User: The target is a YlxP-like protein: MWIGWLECDVLLGDVRSLKQKRSLIRPVIAELRRKLVVSAAETGMQDLLRRSNIGVAVVSADHSHVVDLLDAAERMVAAHPELELLSTRRGLHRSDD

The starting binder is this nanobody, numbered sequentially: EVQLVESGGGVVQPGGSLRLSCAASGFTSNTSVMYWYRQAAGIERELIASITHRGNADYVDSVKGRFTISRDNSENTMYLQMNSLRAEDTGLYYCARTGYDNDDYGYAYMYWGQGTLVTVSS

Modelled complex:
């Protein structure tokens, strides 16, 4: 089994409240979950107005499918115009038998 | 050192075509996602197209059917074929990518080129 994770570090635009921030971030997480069928959450910087970490995790029997899903998740985050993708971290791990 | 260099911008009439290129150098892996962004005057940069290492492409609705992204991994180059150009396509076009050291683990900043100007004049 291959396990993959991705964490996207994003900058938000002109955000003036945590309520406004959540209204921008929550739809991104929902889209990741629905369209890619991945585990997704805000994983850091929840108390900052203009910054967020969006985390994703996936499993598959196929290494290349994990890479494809993490790439698709990165592209989906990058496609939201109110977010600027600054950097990403990722890891792919094979479970030991 | 990593570098992204865009080319192919210019002045064209509405309905015309342009082909943009982005040459990448200094990256140690080709497993990145590559992006085309554009920025019109007074507007924040927007993603318009993206392509994975394996060639999976995606587009925003405003360019679907008119723009085609492609990449040549052997030349470490990405292209954007722009057809049926409109005045609203005018802007500075940026190439961007993440750059991991290998497929399984990495940390990557989003790297940006300098941009190439596209002007669609009526």
């Amino acid at each position: 089994m291959w396990i993959g994770w991705l964490e996207c570090d994003v900058l938000l635009g002109d955000v003036r409240s945590l309520k406004q921030k959540r209204s921008l971030i929550r739809p991104v997480i929902a889209e990741l979950r629905r369209k890619l069928v991945v585990s997704a959450a805000e994983t850091g910087m929840q108390d900052l107005l203009r910054r967020s970490n969006i985390g994703v995790a996936v499993v598959s029997a196929d290494h290349s499918h994990v890479v494809d899903l993490l790439d698709a998740a990165e592209r989906m985050v990058a496609a939201h115009p109110e977010l600027e993708l600054l950097s990403t971290r990722r890891g792919l791990h094979r479970s030991d038998d | 050192e990593v570098q992204l260099v865009e080319s192919g911008g210019g002045v064209v009439q509405p309905g015309g075509s342009l082909r943009l290129s982005c040459a990448a150098s200094g990256f140690t892996s080709n497993t990145s996602v590559m992006y085309w962004y554009r920025q019109a005057a007074g507007i924040e940069r927007e993603l318009i197209a993206s392509i994975t290492h394996r060639g999976n492409a995606d587009y925003v609705d405003s360019v679907k059917g008119r723009f085609t992204i492609s990449r040549d991994n052997s030349e470490n180059t990405m292209y954007l074929q722009m057809n049926s150009l409109r005045a609203e396509d005018t802007g500075l076009y940026y190439c961007a990518r993440t750059g991991y050291d290998n497929d399984d683990y990495g940390y990557a900043y989003m790297y940006w080129g300098q941009g190439t100007l596209v002007t669609v004049s009526s």

All structures and binding changes here are computed, not measured.

Does changing S to Y at position 50 and Y to D at position 100 strengthen binding?

Expert: No, predicted binding gets far weaker, with no reliable pose. In the starting binder, CDR2's S50 rests against target R75, while CDR3's Y100 hydrogen-bonds to target E74 and T88. Crowding at 50 or losing the ring at 100 could be responsible. The start remains the template, the best design so far, on which each step builds.

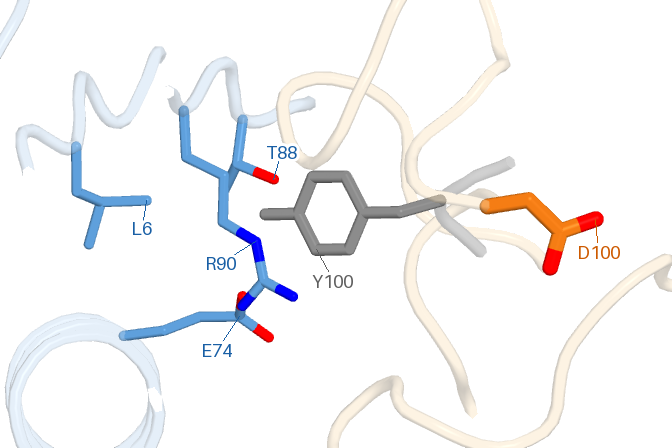
Y to D at position 100, overlaid on the template's pose near target E74, T88 and R90, with the old side chain gray, the new orange and target residues blue. In every panel, a dashed line is a polar contact in that particular model; the text goes by what most predictions agree on, which may be fewer bonds.

User: Does Y to R at position 35 leave binding unchanged?

Expert: No, computed binding drops sharply, and the pose is uncertain. Y35 in CDR1 hydrogen-bonds to target E74 and lies against R75 and A78 on the same helix. Arginine probably fits that surface poorly and brings positive charge too near R75.

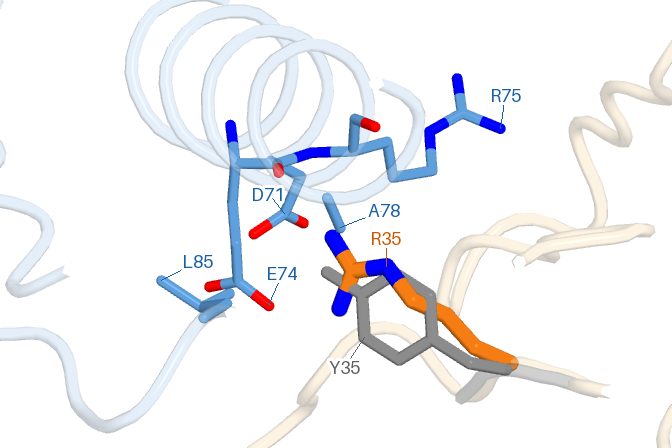
Y to R at position 35, overlaid on the template's pose near target E74, R75 and A78.

User: Say whether Y to R at position 35 plus T to R at position 98 hurts or helps.

Expert: It hurts badly in the prediction, leaving no dependable pose. Binder Y35 and T98 both hydrogen-bond to target E74. Arginines complement its charge, but may be too long for the space.

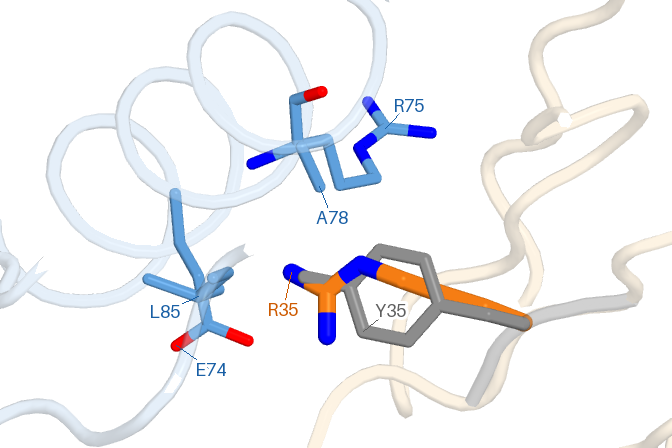
Y to R at position 35, superimposed on the template's pose beside target E74, R75 and L85.

User: Do I to W at position 51, A to L at position 108 and M to Q at position 110 make a weaker binder?

Expert: Yes, it is predicted to be much weaker and cannot be placed reliably. In CDR3, A108 and M110 pair backbones with target strand residues T88 and L86, and M110 touches target L85. Bulk or polarity could disturb that pairing. Binder I51 has no steady contact, though tryptophan might strain the fold.

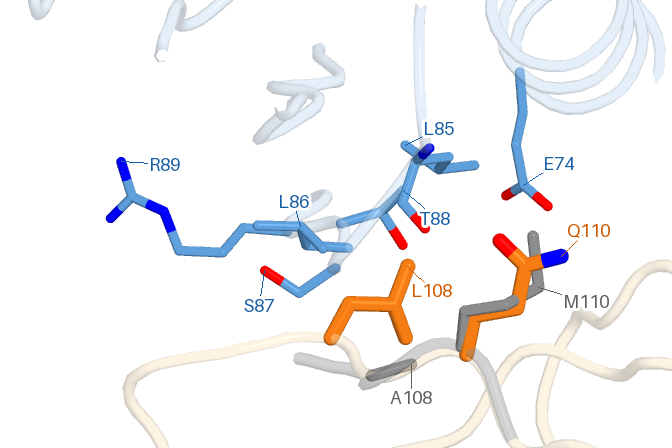
A to L at position 108 and M to Q at position 110, overlaid on the template's pose along target L85 to R89.

User: Say whether N to S at position 56 raises binding.

Expert: It does, as modelled. This CDR2 residue keeps its backbone hydrogen bond to target R75 and adds one through its side chain. The short hydroxyl seems well placed to meet the arginine. S56 joins the template.

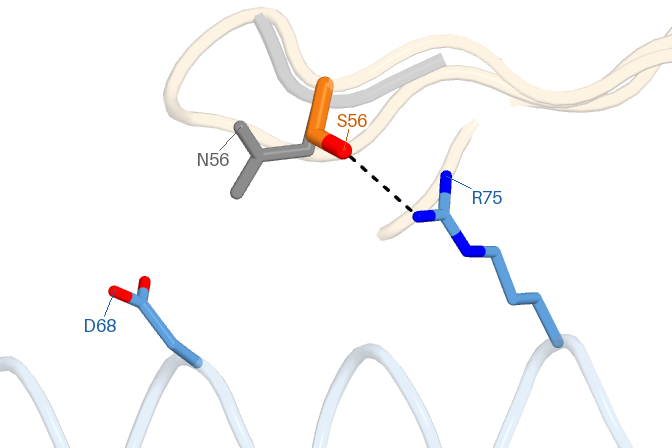
N to S at position 56, with target D68 and R75.

User: Before I order Y to F at position 35, I to V at position 51 and D to E at position 104, do they hurt binding?

Expert: Yes, predicted binding suffers greatly, and no clear pose emerges. Phenylalanine lacks the hydroxyl that bonds to target E74. Lengthening binder D104 could upset its hydrogen bonds to target H63 and L92, while binder I51 only grazes target R75. No single mutation can be blamed.

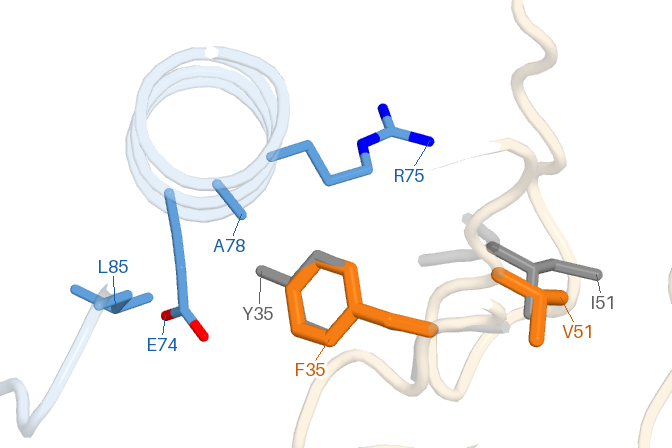
Y to F at position 35 and I to V at position 51, with target E74, R75 and A78.

User: Do V to I at position 33, Y to F at position 105 and A to G at position 108 strengthen binding?

Expert: No, computed binding stays about the same. Binder I33 adds contact with target R75, the ring at 105 moves from target W5 to G91, and G108 keeps the backbone pairing. Binder D103 and D104 lose their hydrogen bonds, perhaps offsetting any gain. The template stays.

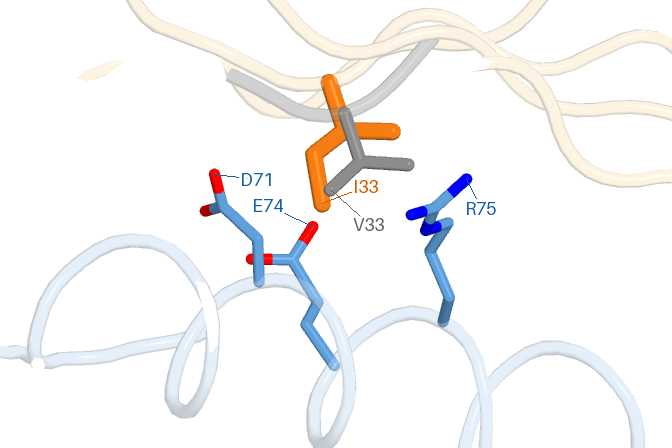
V to I at position 33, with target D71, E74 and R75.

User: Do R to F at position 54 and G to S at position 106 leave binding unchanged?

Expert: No, modelled binding falls steeply, without a trustworthy pose. Phenylalanine cannot replace the salt bridge from binder R54 to target D68. Serine might also alter the loop where binder G106 pairs backbones with target R90.

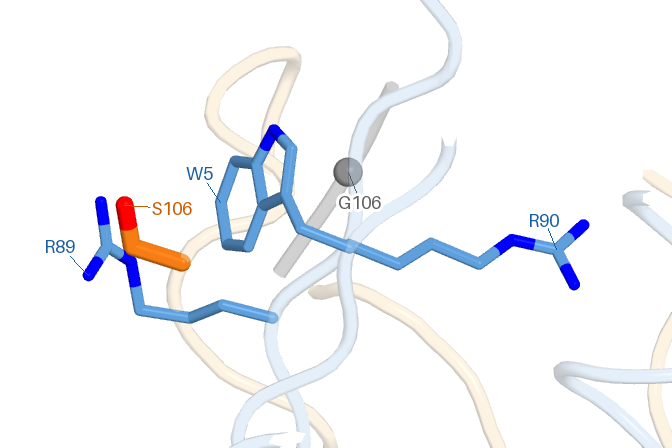
G to S at position 106, overlaid on the template's pose near target W5, R89 and R90.

User: Say whether R to H at position 54 hurts or helps.

Expert: It is predicted to hurt. The salt bridge to target D68 dwindles to a faint contact, and nearby binder T52 comes away from target D71. Histidine, shorter and mostly neutral, probably lacks the reach and charge this acidic patch favors.

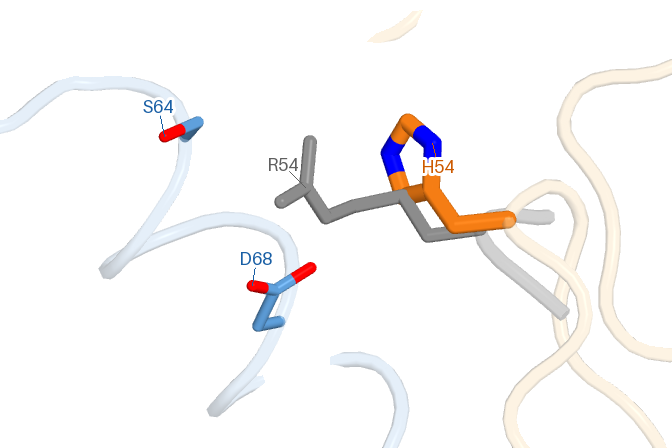
R to H at position 54, with target S64 and D68.

User: Do T to R at position 31, T to H at position 98 and Y to H at position 109 weaken the binder?

Expert: Yes, expected binding is far weaker, and the pose is unresolved. Binder T31 hydrogen-bonds to target R90, and binder T98 to target E74, while Y109 only brushes the target strand. Charge repulsion from R90 and crowding at E74 are both plausible.

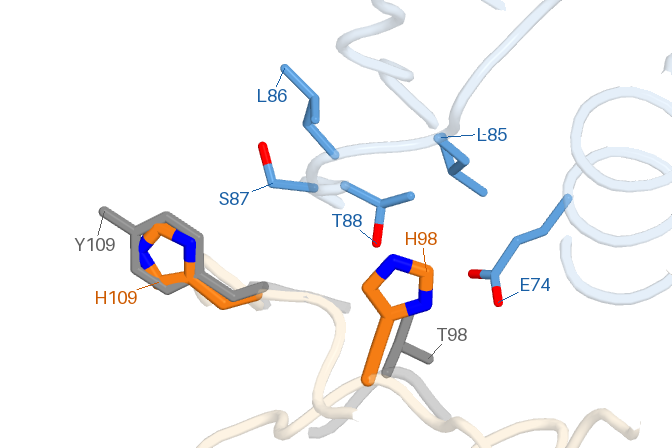
T to H at position 98 and Y to H at position 109, with target E74, L86 and S87.

User: Say whether T to A at position 31, Y to W at position 100 and Y to F at position 105 raise binding.

Expert: They don't; they lower predicted binding. A31 loses the hydrogen bonds to target R90. W100 lies along the target strand but no longer bonds to E74 or T88, and F105 trades target W5 for G91. The missing hydroxyls may explain the decline.

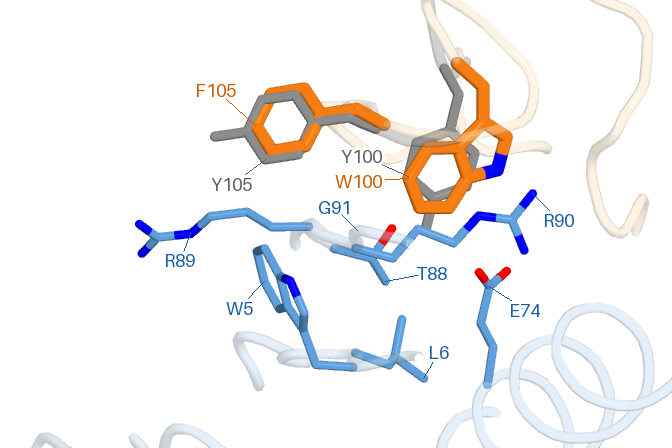
Y to W at position 100 and Y to F at position 105, with target W5, E74, T88 and G91.

User: Before I put S to T at position 56 and D to Y at position 104 on the order sheet, do they hurt?

Expert: Yes, computed binding suffers. T56 loses the hydrogen bonds to target R75. Y104 exchanges bonds to target H63 and L92 for packing against V67, R90 and L92. Binder Y100 replaces D103 in bonding to target R90, and binder V33 reaches target R75, but these gains apparently fall short.

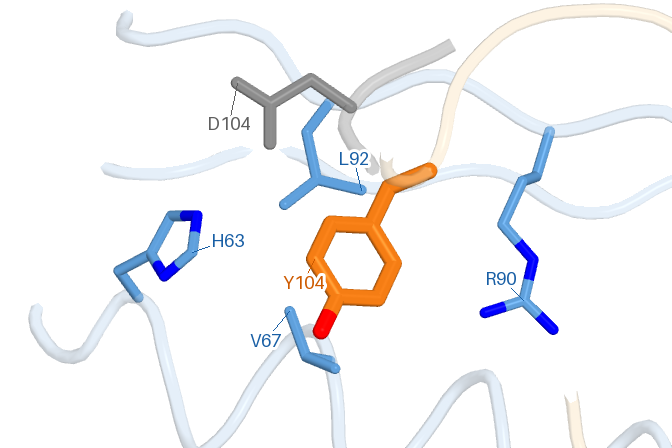
D to Y at position 104, with target H63, V67, R90 and L92.

User: Do D to Y at position 58 and Y to T at position 105 strengthen binding?

Expert: No, predicted binding is much weaker, with no settled placement. Binder D58 lightly touches target R75, and binder Y105 leans on target W5. Losing a favorable charge or an aromatic contact might matter, but these modest contacts hardly explain so large a drop.

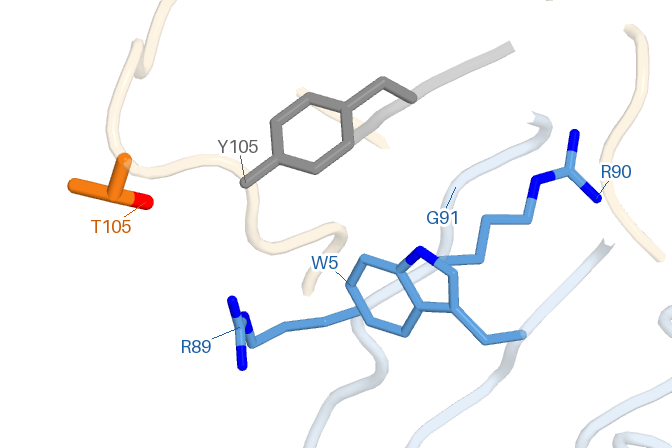
Y to T at position 105, overlaid on the template's pose near target W5 and R89.

User: Does Y to N at position 100 leave binding unchanged?

Expert: No, modelled binding goes down. Tyrosine bonds to target E74 and T88 and lies against R90, whereas asparagine holds no lasting contact, probably being too short. Binder D103 and Y107 also lose hydrogen bonds, suggesting the ring helps position CDR3 in this template.

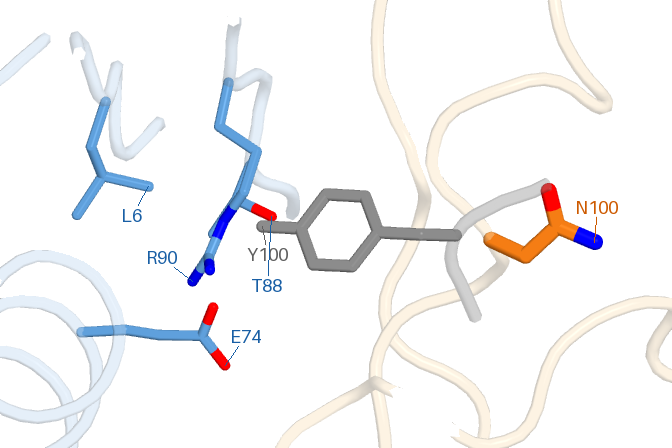
Y to N at position 100, with target E74, T88 and R90.

User: Say whether A to D at position 57 plus G to E at position 106 hurts or helps.

Expert: The pair is predicted to help. Position 106 swaps its backbone bond to target R90 for a salt bridge with R89, while 57 still only skims target R75. Binder Y109 settles against target S87, though binder Y100 loses its hydrogen bonds. The new charge pair is a plausible cause, but is not isolated. Both mutations enter the template.

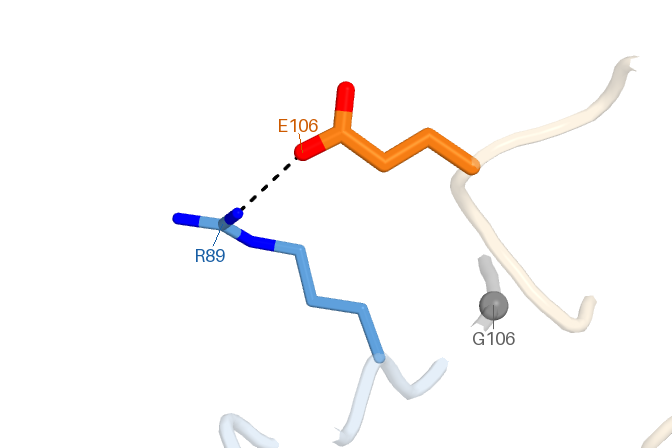
G to E at position 106 beside target R89, with the old binder laid onto the new pose.

User: Do T to Y at position 31, G to D at position 99 and E to G at position 106 make a weaker binder?

Expert: Yes, far weaker by prediction, with no convincing pose. Glycine removes the salt bridge to target R89, yet earlier templates dock with G106. The added bulk at 31, which just touches target D71, or charge at 99, which has no steady contact, probably contributes.

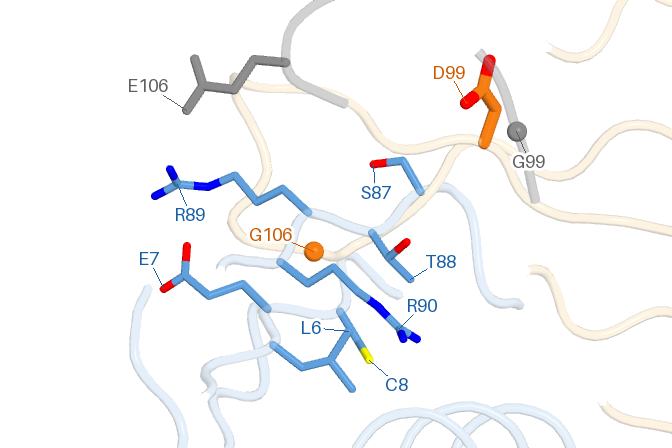
E to G at position 106 and G to D at position 99, overlaid on the template's pose near target S87 to R90.

User: Say whether S to D at position 56, E to H at position 106 and Y to T at position 109 raise binding.

Expert: They don't; computed binding is far lower, and the binder shifts. D56 meets target L11 instead of bonding to R75, H106 loses the bridge to target R89, and T109 leaves target S87. Binder V33, T52 and T98 lose helix contacts too, perhaps because several supports go at once.

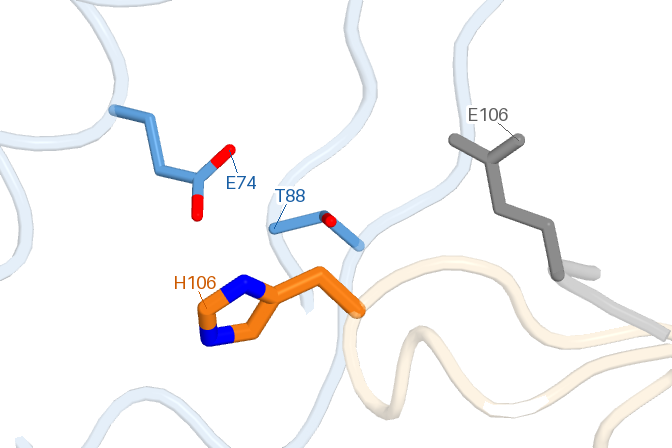
E to H at position 106 near target E74 and T88, with the old binder laid onto the new pose.

User: Before I order S to G at position 32, H to S at position 53 and D to A at position 57, do they hurt binding?

Expert: No, they are actually expected to help. Binder positions 32 and 53 make no steady contact before or after, and 57 stays at the fringe of target R75. The contacts do not explain the gain; smaller residues might let CDR1 and CDR2 settle more easily. All three join the template.

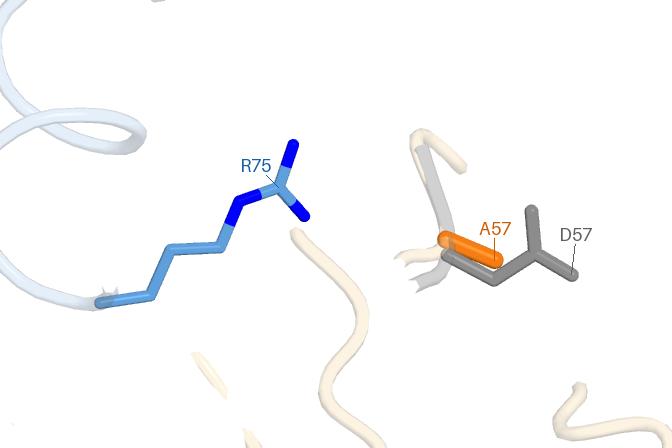
D to A at position 57, with target R75.

User: Does A to T at position 108 strengthen binding?

Expert: No, predicted binding gets far weaker. The backbone bond to target T88 survives and binder L47 gains contact with target A78, but binder T98 stops packing against target E74. A branched side chain may fit poorly here, though these small shifts leave the size of the loss unexplained.

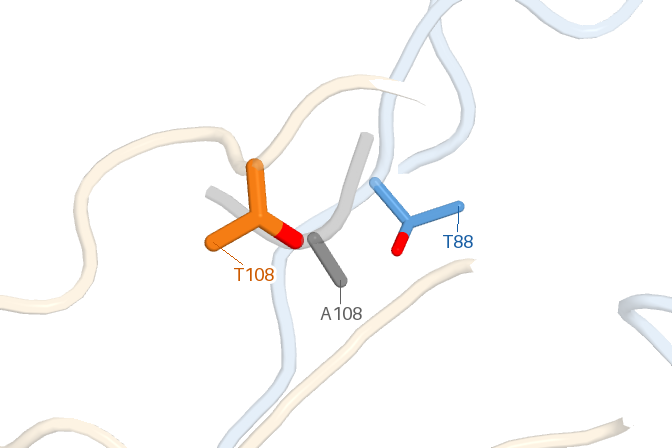
A to T at position 108, with target T88.

User: Which design ranks best, and what does this target want?

Expert: The best design is: EVQLVESGGGVVQPGGSLRLSCAASGFTSNTGVMYWYRQAAGIERELIASITSRGSADYVDSVKGRFTISRDNSENTMYLQMNSLRAEDTGLYYCARTGYDNDDYEYAYMYWGQGTLVTVSS

It differs from the start by S to G at position 32, H to S at position 53, N to S at position 56 and G to E at position 106. Its predicted binding is far better, with a confidently modelled interface.

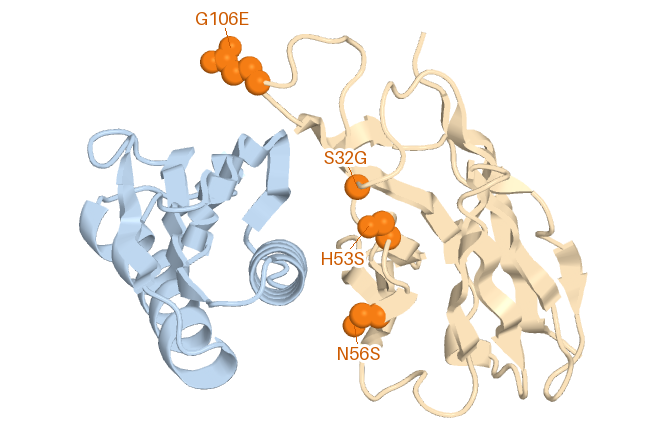
The final complex, with the target pale blue, the binder pale orange and side chains that differ from the start as orange spheres.

The predictions favor gripping both a helix and a strand of the target. On the helix, they favor binder Y35 and T98 offering hydroxyls to target E74, a long, positive R54 for target D68, and a small, polar S56 for target R75. Binder V33, L47, S50, T52 and D58 pack around these, and framework Y37 bonds to the backbone of target A78.

On the strand, they favor backbone pairing through binder A108 and M110, with a small side chain at 108 and the Y107 and Y109 rings against target R89 and S87. Glutamate at 106 accompanies a gain, although neither its salt bridge nor binder Y100's hydrogen bonds are among the final design's steady contacts.

They disfavor arginine at 35, histidine at 54, threonine at 108 and, in the template where it appears, asparagine at 100. Combinations that trade short hydrogen-bonding side chains for bulk also fare poorly.